A nanobody against a DUF3168 protein from Hyphomicrobiales

The starting design was a 116-residue nanobody set against the strands and neighbouring loops of its target, a DUF3168 domain-containing protein from Hyphomicrobiales. All structures and binding outcomes described here were computed, and none was measured.

Target sequence: MITAAIARLKAETTLTDVLAAEDLEALSSGVMPRNRTAYVLPFRENAEPSPYSTGTFRQSVEVYFLVAFFIRRYDDPRGDGRVTEFEATRDEIEGALAGWQWDEQEELVALVATQASASLGKGTSVFVSTWKTTRTVESK

Starting nanobody, numbered sequentially rather than by an antibody scheme: EVQLVESGGGQVETGGSLRLSCQASGSTDNIFLYAWFRQRPGKEREFVATIFTTGSVTTYGSSVKGRFTISRDNAKSTVYLQMNSLKPEDTAVYYCYAFSLFGNSWGQGTQVTVSS

The predicted pose of the binder on its target:
């Protein structure tokens, strides 16, 4: 799932880079990610109750993942550049992921929420959008 | 939701050290990052340091880089700010901050006073 989301975002957006959780962990201390860099992170999985079955076990699992993206605040002459860059970046990510059928057997990828951080060093803010789909656990 | 309680503030001489602590409670498994901010007298609140809960990625404001260290103890849901080589300019109210699925959470702040 995470690898597929990274590939999808790379193919469908103009983001500076799209990286995994280990790439965030590999950053040196004191380094802020570049403007319009996104990280795809696992978040939570919740198993749904299995229906009763006599010979086959099949269970749906709700899968939540995060897209964390960084926007540097600019001193825009008209004051609109910061909002416009956030909105454009958000819209690109949503355009790539919302309603995406990453697996024929699973729910479409759906937006759950987007949250904005306070401004972090060098005028950079982190935005985190939370996405949901499913995966299936079944007996062999 | 997340609640944050700071401690460890106080008065210290120039060149001294202090360690601030922040205890998080509530929905702490939904926190993406912690940070410290400060508000110096007559100034706007400013960024000091942040640490991501995914790994130990840290970054610092330019005025504190090399002197301050942010860290966390995941098992205790506690974030620390080790402040070394303190200067009078570091006098401020220091706020713990968490950014989570539920948005932004702020502590009440703890006063740090650095005397000449």
């Amino acid at each position: 799932m995470i690898t597929a989301a990274i590939a999808r975002l790379k193919a469908e957006t103009t983001l500076t880079d799209v990286l995994a959780a280990e790439d965030l962990e590999a950053l040196s201390s004191g380094v802020m990610p570049r403007n319009r860099t996104a990280y795809v992170l696992p978040f939570r999985e919740n198993a749904e109750p299995s229906p009763y079955s006599t010979g086959t076990f099949r269970q749906s699992v709700e899968v939540y993942f995060l897209v964390a993206f960084f926007i540097r605040r600019y001193d825009d002459p008209r004051g609109d550049g910061r909002v416009t860059e956030f909105e454009a970046t958000r819209d690109e990510i949503e355009g790539a992921l919302a309603g995406w059928q990453w697996d024929e057997q699973e729910e479409l990828v759906a937006l759950v929420a987007t949250q904005a951080s306070a401004s972090l060093g060098k005028g950079t803010s982190v935005f985190v959008s939370t996405w949901k789909t499913t995966r299936t656990v079944e007996s062999k | 939701e997340v609640q944050l309680v700071e401690s460890g503030g106080g008065q210290v001489e120039t060149g001294g050290s202090l360690r601030l602590s922040c205890q998080a409670s509530g929905s702490t498994d939904n926190i993406f990052l912690y940070a410290w901010f400060r508000q110096r007298p007559g100034k706007e609140r400013e960024f000091v340091a942040t640490i991501f809960t995914t790994g130990s990625v840290t970054t610092y404001g330019s005025s504190v880089k090399g002197r301050f260290t942010i860290s966390r103890d995941n098992a205790k849901s506690t974030v620390y700010l080790q402040m070394n080589s303190l200067k009078p300019e570091d006098t401020a109210v220091y706020y713990c901050y968490a950014f989570s699925l539920f948005g932004n959470s702020w502590g009440q702040g703890t006063q740090v006073t650095v005397s000449s």

From CDR1 and CDR3, the binder's Phe32, Phe99 and Leu101 covered a largely nonpolar patch of target strands that included Leu41, Phe43, Val126 and Val128. CDR2 lay along the target's helix at Glu25 and the loop from Leu27 to Met32. The framework's Phe37, Phe47 and Trp106 met a second target loop, around Ala118 and Leu120.

1. Glutamine in place of both Leu33 and Leu101 made predicted binding far weaker than at the start. Leu101 in CDR3 had rested on the target's Phe43 and Thr130, while Leu33 in CDR1 had only grazed target Leu120 and Val126. The mutant could not be placed reliably, perhaps because polar amides were poor partners for this greasy surface.

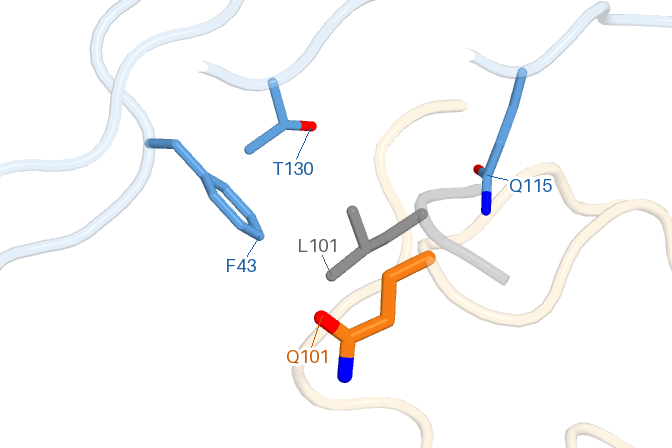
Glutamine in place of Leu101 near target Phe43, Gln115 and Thr130, with the old side chain gray, the new one orange and the target's residues blue. The close-ups each come from a single predicted structure, whose polar contacts are dashed; the text follows the consensus of the predictions, so the two can differ.

2. With methionine in place of Phe52, glutamate in place of Phe99 and serine in place of Gly103, the mutant came out far behind in the prediction. No dependable binding arrangement emerged. Phe52 had touched the target's Phe70, and Gly103 had hardly reached the target. Phe99 had spanned target residues Gln115 to Ser117, Val126 and Val128, so burying a charge there was the likeliest cause, though it was not tested alone.

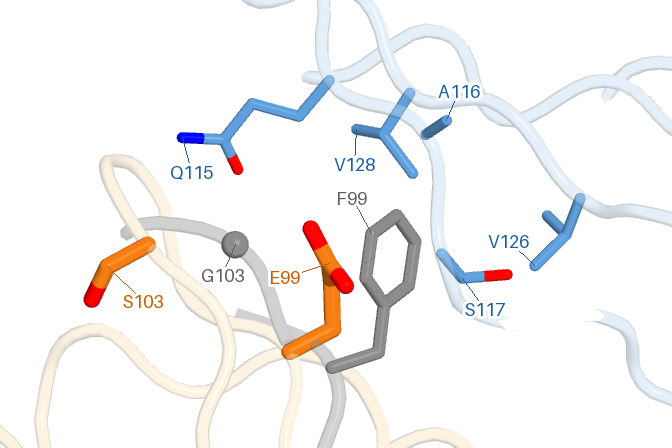
Glutamate in place of Phe99 and serine in place of Gly103, with target Gln115, Ala116, Ser117, Val126 and Val128.

3. Isoleucine in place of Thr54, together with serine in place of Gly103, improved the modelled interface. Thr54 in CDR2 had met only the target's Glu25, whereas isoleucine also reached Leu24 and Leu41. Position 103 stayed at the fringe of target Gln115, so the added nonpolar contact seemed the better explanation. Both swaps were carried forward.

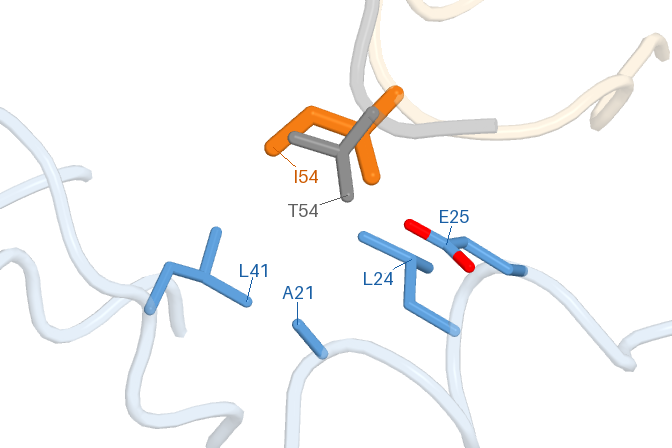
Isoleucine in place of Thr54, with target Ala21, Leu24, Glu25 and Leu41.

4. Aspartate in place of Asn30 and proline in place of Leu101 were predicted to stabilize the complex further. Asn30 had by then only brushed the target's Phe43, but aspartate lay against it and formed a salt bridge with Arg44. Proline retained leucine's contacts with target Phe43, Leu66 and Val128 and may have stiffened CDR3, where neighbouring Phe102 gained contact with target Phe43 and Val112. This became the best design so far.

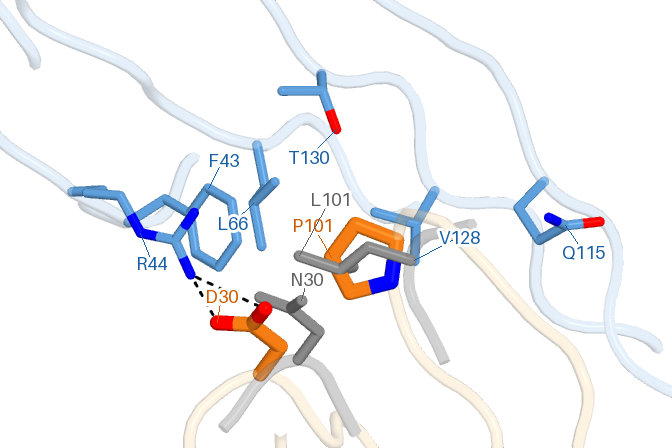
Proline in place of Leu101 and aspartate in place of Asn30, with target Phe43, Arg44, Leu66 and Val128.

5. The modelled interface deteriorated sharply with aspartate in place of Gly55 and lysine in place of Thr58. Thr58 had tied CDR2 down through a hydrogen bond to the target's Ser29 and a main-chain bond to Gly30, and lysine kept neither. Asp55 also brought a negative charge near target Glu25, which the binder's Ile54 ceased to contact. Either change could have loosened this edge.

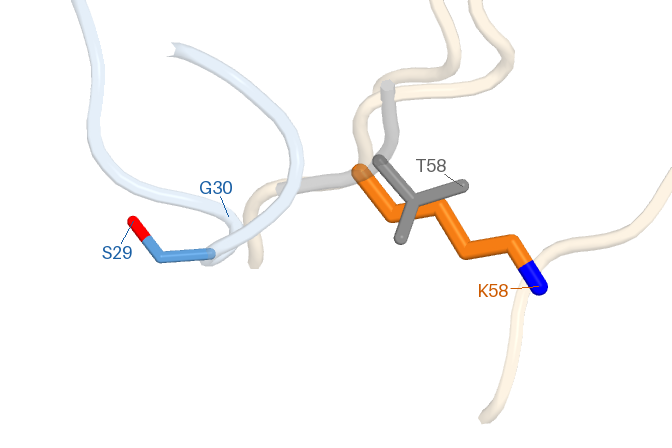
Lysine in place of Thr58, with target Ser29 and Gly30.

6. Tryptophan in place of Leu33 and tyrosine in place of Pro101 left the nanobody far less likely to bind, by the model. Tryptophan gained contact with the target's Ser117, Val126 and Val128, while tyrosine kept Phe43 but traded Leu66 and Val128 for Thr130 and a main-chain bond to Gln115. The binder shifted, and its Phe32 left target Leu24, Leu41 and Ala68. The larger rings apparently made room by disturbing the existing fit.

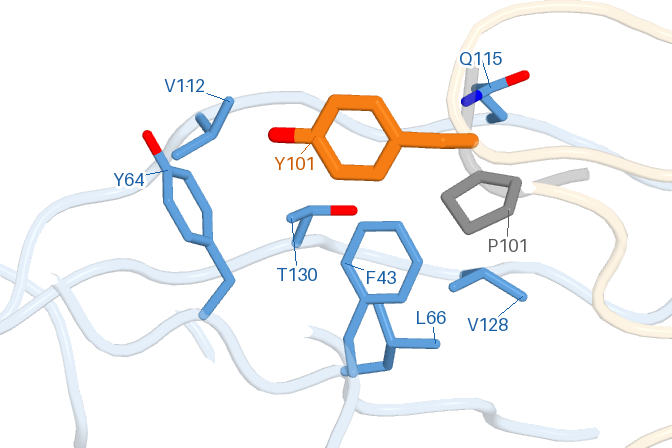
Tyrosine in place of Pro101, with target Phe43, Leu66, Gln115, Val128 and Thr130.

7. Isoleucine in place of Phe52 and glutamate in place of Asn104 left predicted binding about the same. Phe52 had lain against the target's Leu24, Met32 and Phe70, whereas isoleucine made only glancing contact. Glutamate gave up asparagine's hydrogen bonds to target Gln115 and the Ala116 main chain. Those interactions appeared dispensable, but the swaps were not retained.

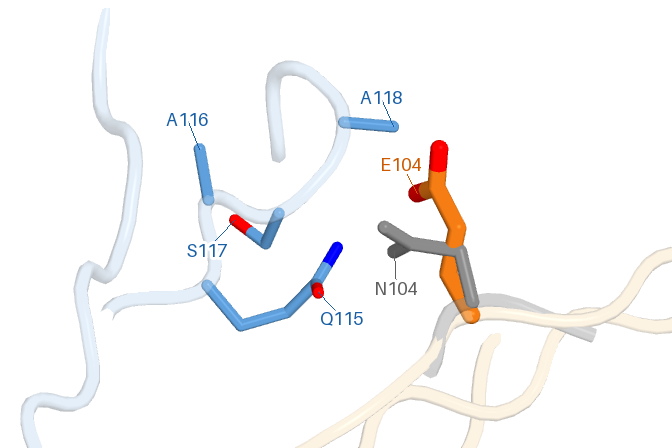
Glutamate in place of Asn104, with target Gln115, Ala116, Ser117 and Ala118.

8. Valine in place of Asp30, alanine in place of Phe32 and glutamine in place of Ser100 were predicted to destabilize the complex greatly. The model found no convincing placement. Phe32 had nestled among the target's Leu24, Leu41, Ala68, Val126 and Val128, a space alanine could hardly fill, and valine could not pair with target Arg44. These losses probably mattered more than the swap at Ser100, which had scarcely met the target.

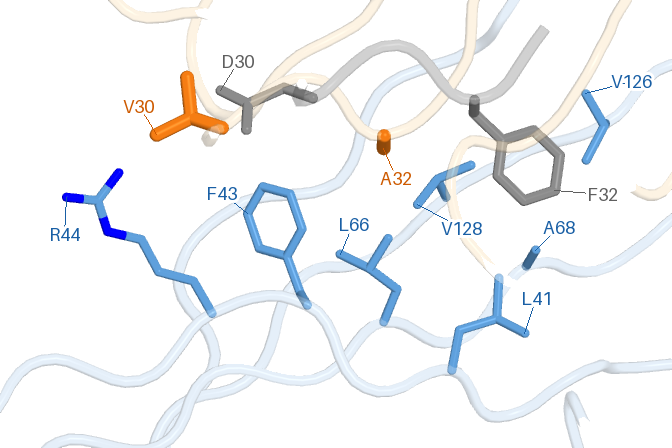
Alanine in place of Phe32 and valine in place of Asp30, with target Leu41, Phe43, Arg44, Ala68, Val126 and Val128.

9. A mutant with asparagine in place of Asp30, methionine in place of Phe52 and leucine in place of Pro101 came out behind in the prediction. The salt bridge to the target's Arg44 became an ordinary hydrogen bond, and methionine did not reach target Met32. Leucine touched the same residues as proline, but adjacent Phe102 lost target Val112 and Thr130. The two reversions supported the pairing of Asp30 and Pro101 without separating their contributions.

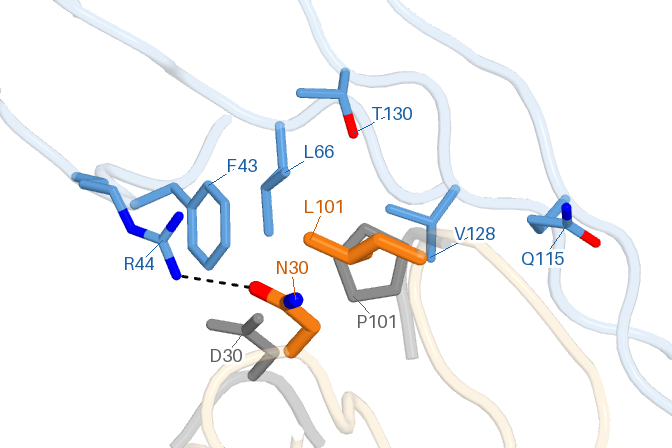
Leucine in place of Pro101 and asparagine in place of Asp30, with target Phe43, Arg44, Leu66 and Val128.

10. Predicted binding was much weaker with tryptophan in place of Phe32 and aspartate in place of Ser103. Tryptophan occupied nearly the same site, gaining the target's Leu66 and losing Val126, while aspartate remained peripheral. Elsewhere, the binder's Phe52 lost target Met32 and its Phe102 lost Val112. Crowding or the new charge may have contributed, but the contacts did not explain so large a drop.

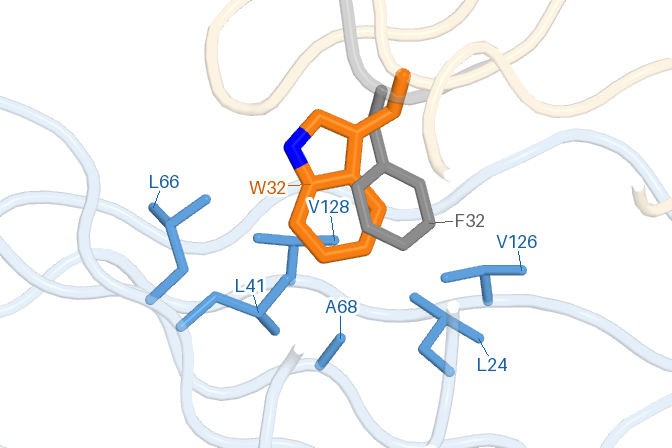
Tryptophan in place of Phe32, with target Leu24, Leu41, Leu66, Ala68, Val126 and Val128.

11. With proline in place of Gly55 and tyrosine in place of Phe99, the modelled interface deteriorated. Proline reached the target's Ala21 and Leu24, and tyrosine kept phenylalanine's contacts while hydrogen bonding to the main chain of target Gln115 and Val128. However, the binder's Phe32 lost target Leu24 and Ala68, and its Phe37 lost Ala118. The local gains seemed to come at the expense of packing elsewhere.

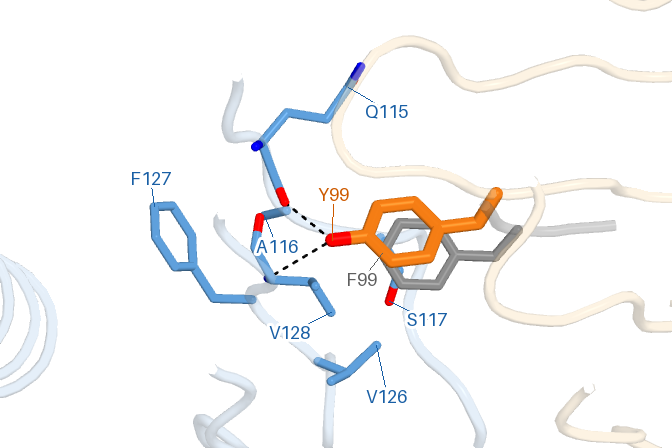
Tyrosine in place of Phe99, with target Gln115, Ala116, Ser117, Val126 and Val128.

12. Alanine in place of Val57, asparagine in place of Thr59 and threonine in place of Ser100 made the nanobody more likely to bind, by the model. Alanine still met the target's Leu27, asparagine touched Gly30 as well as Met32, and position 100 remained marginal. The binder's Phe52 gained target Leu27, and its Thr58 added a main-chain bond to Ser29, suggesting that CDR2 had settled more snugly. All three swaps entered the best design so far.

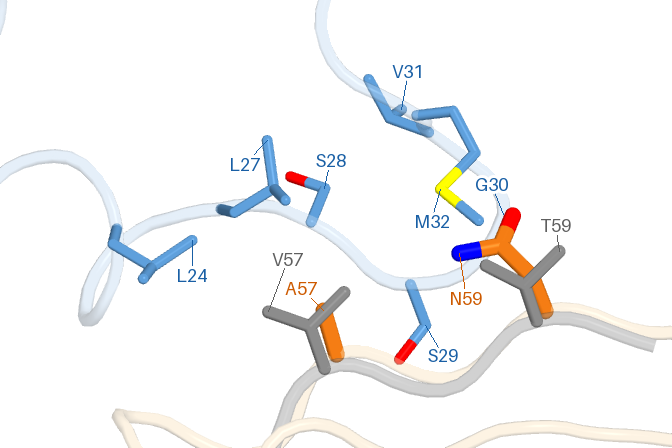
Alanine in place of Val57 and asparagine in place of Thr59, with target Leu27, Ser29, Gly30 and Met32.

13. Tyrosine in place of Phe102 and histidine in place of Ser103 weakened predicted binding. Tyrosine kept the target's Phe43 and Ala113 but lost Thr130, and histidine merely skirted Gln115. Across the interface, CDR2 gave up its recently gained contacts with target Leu27, Ser29 and Gly30, hinting that changes in CDR3 could affect the seating of the other loop.

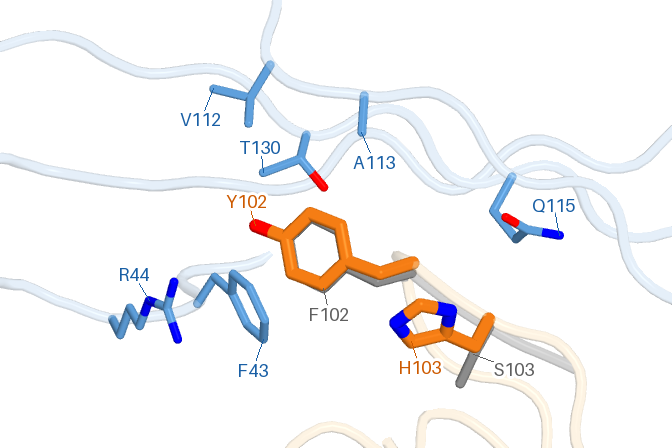
Tyrosine in place of Phe102 and histidine in place of Ser103, with target Phe43, Ala113, Gln115 and Thr130.

14. Serine in place of Ile54 and phenylalanine in place of Pro101 were predicted to destabilize the complex. Serine made only faint contact with the target's Leu24 and Glu25, where isoleucine had fitted closely. Phenylalanine held target Phe43 and Leu66 but, like tyrosine before it, missed Val128. New hydrogen bonds from the binder's Asn59 and Phe102 apparently did not make up for the lost packing.

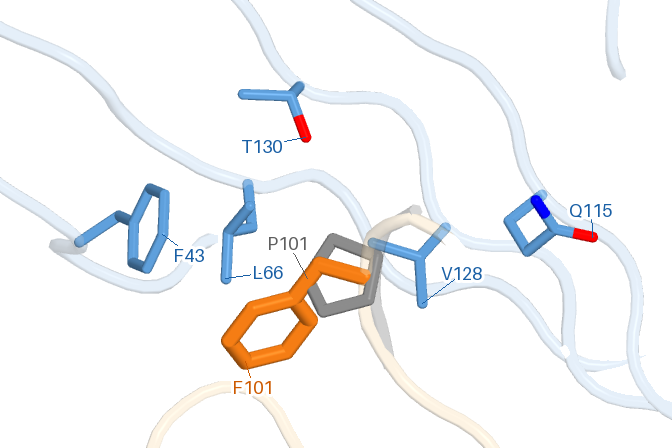
Phenylalanine in place of Pro101, with target Phe43, Leu66 and Val128.

15. Leucine in place of Ser103 and proline in place of Asn104 put the mutant behind in the prediction. Leucine stayed peripheral, and proline leaned on the target's Gln115 without asparagine's bond to Ala116. Since mutant 7 had tolerated losing that bond, a likelier cause was CDR2 again losing contacts with target Leu27, Ser29 and Gly30.

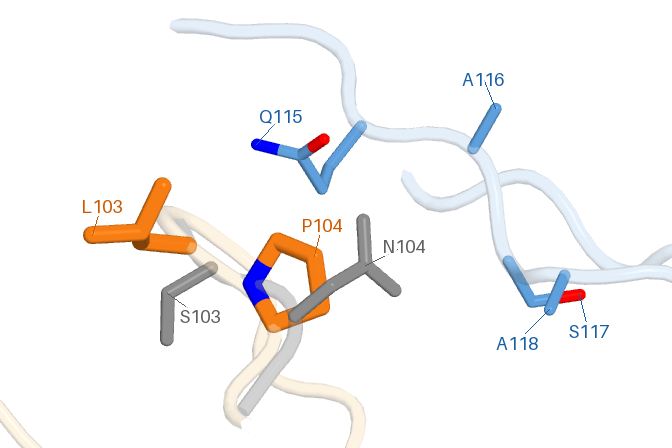
Proline in place of Asn104 and leucine in place of Ser103, with target Gln115, Ala116, Ser117 and Ala118.

The best design overall was mutant 12, which came out far ahead of the start in the prediction and had a confidently modelled interface. It carried Asp30, Ile54, Ala57, Asn59, Thr100, Pro101 and Ser103.

Final sequence: EVQLVESGGGQVETGGSLRLSCQASGSTDDIFLYAWFRQRPGKEREFVATIFTIGSATNYGSSVKGRFTISRDNAKSTVYLQMNSLKPEDTAVYYCYAFTPFSNSWGQGTQVTVSS

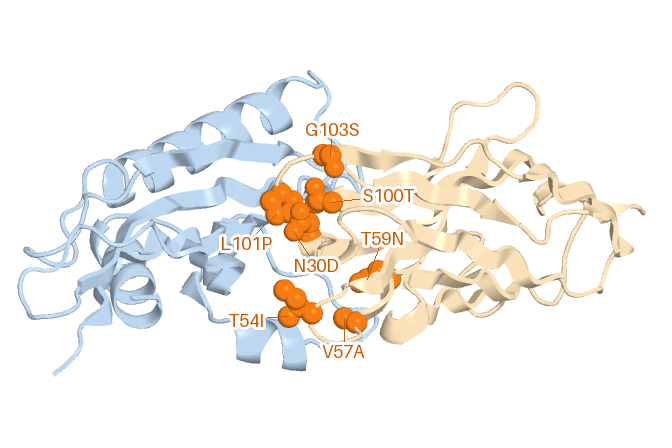
The whole final complex, with the target pale blue, the binder pale orange and the side chains that differ from the start as orange spheres.

For this target, the predictions favored a closely fitted nonpolar centre: phenylalanine at binder positions 32, 99 and 102 and compact proline at 101, together covering the target's Leu41, Phe43, Val126 and Val128. Around it, they favored an acidic residue at binder position 30 facing target Arg44, a hydrophobic one at 54 against target Leu24, and Thr58 hydrogen bonded to the target's Ser29 and Gly30, flanked by Ala57 and Asn59. The framework aromatics stayed on the target's Ala118 loop, though they were never varied, while binder positions 52 and 104 tolerated some change.

Because swaps always came in groups, the case for any single residue remained an inference. The changes to avoid, by the model, were charged or polar groups in the centre, shrinking or enlarging Phe32, large rings at 101, bulky or charged residues at 103, and swaps that loosened CDR2. Extra contacts were a poor bargain when they displaced existing packing.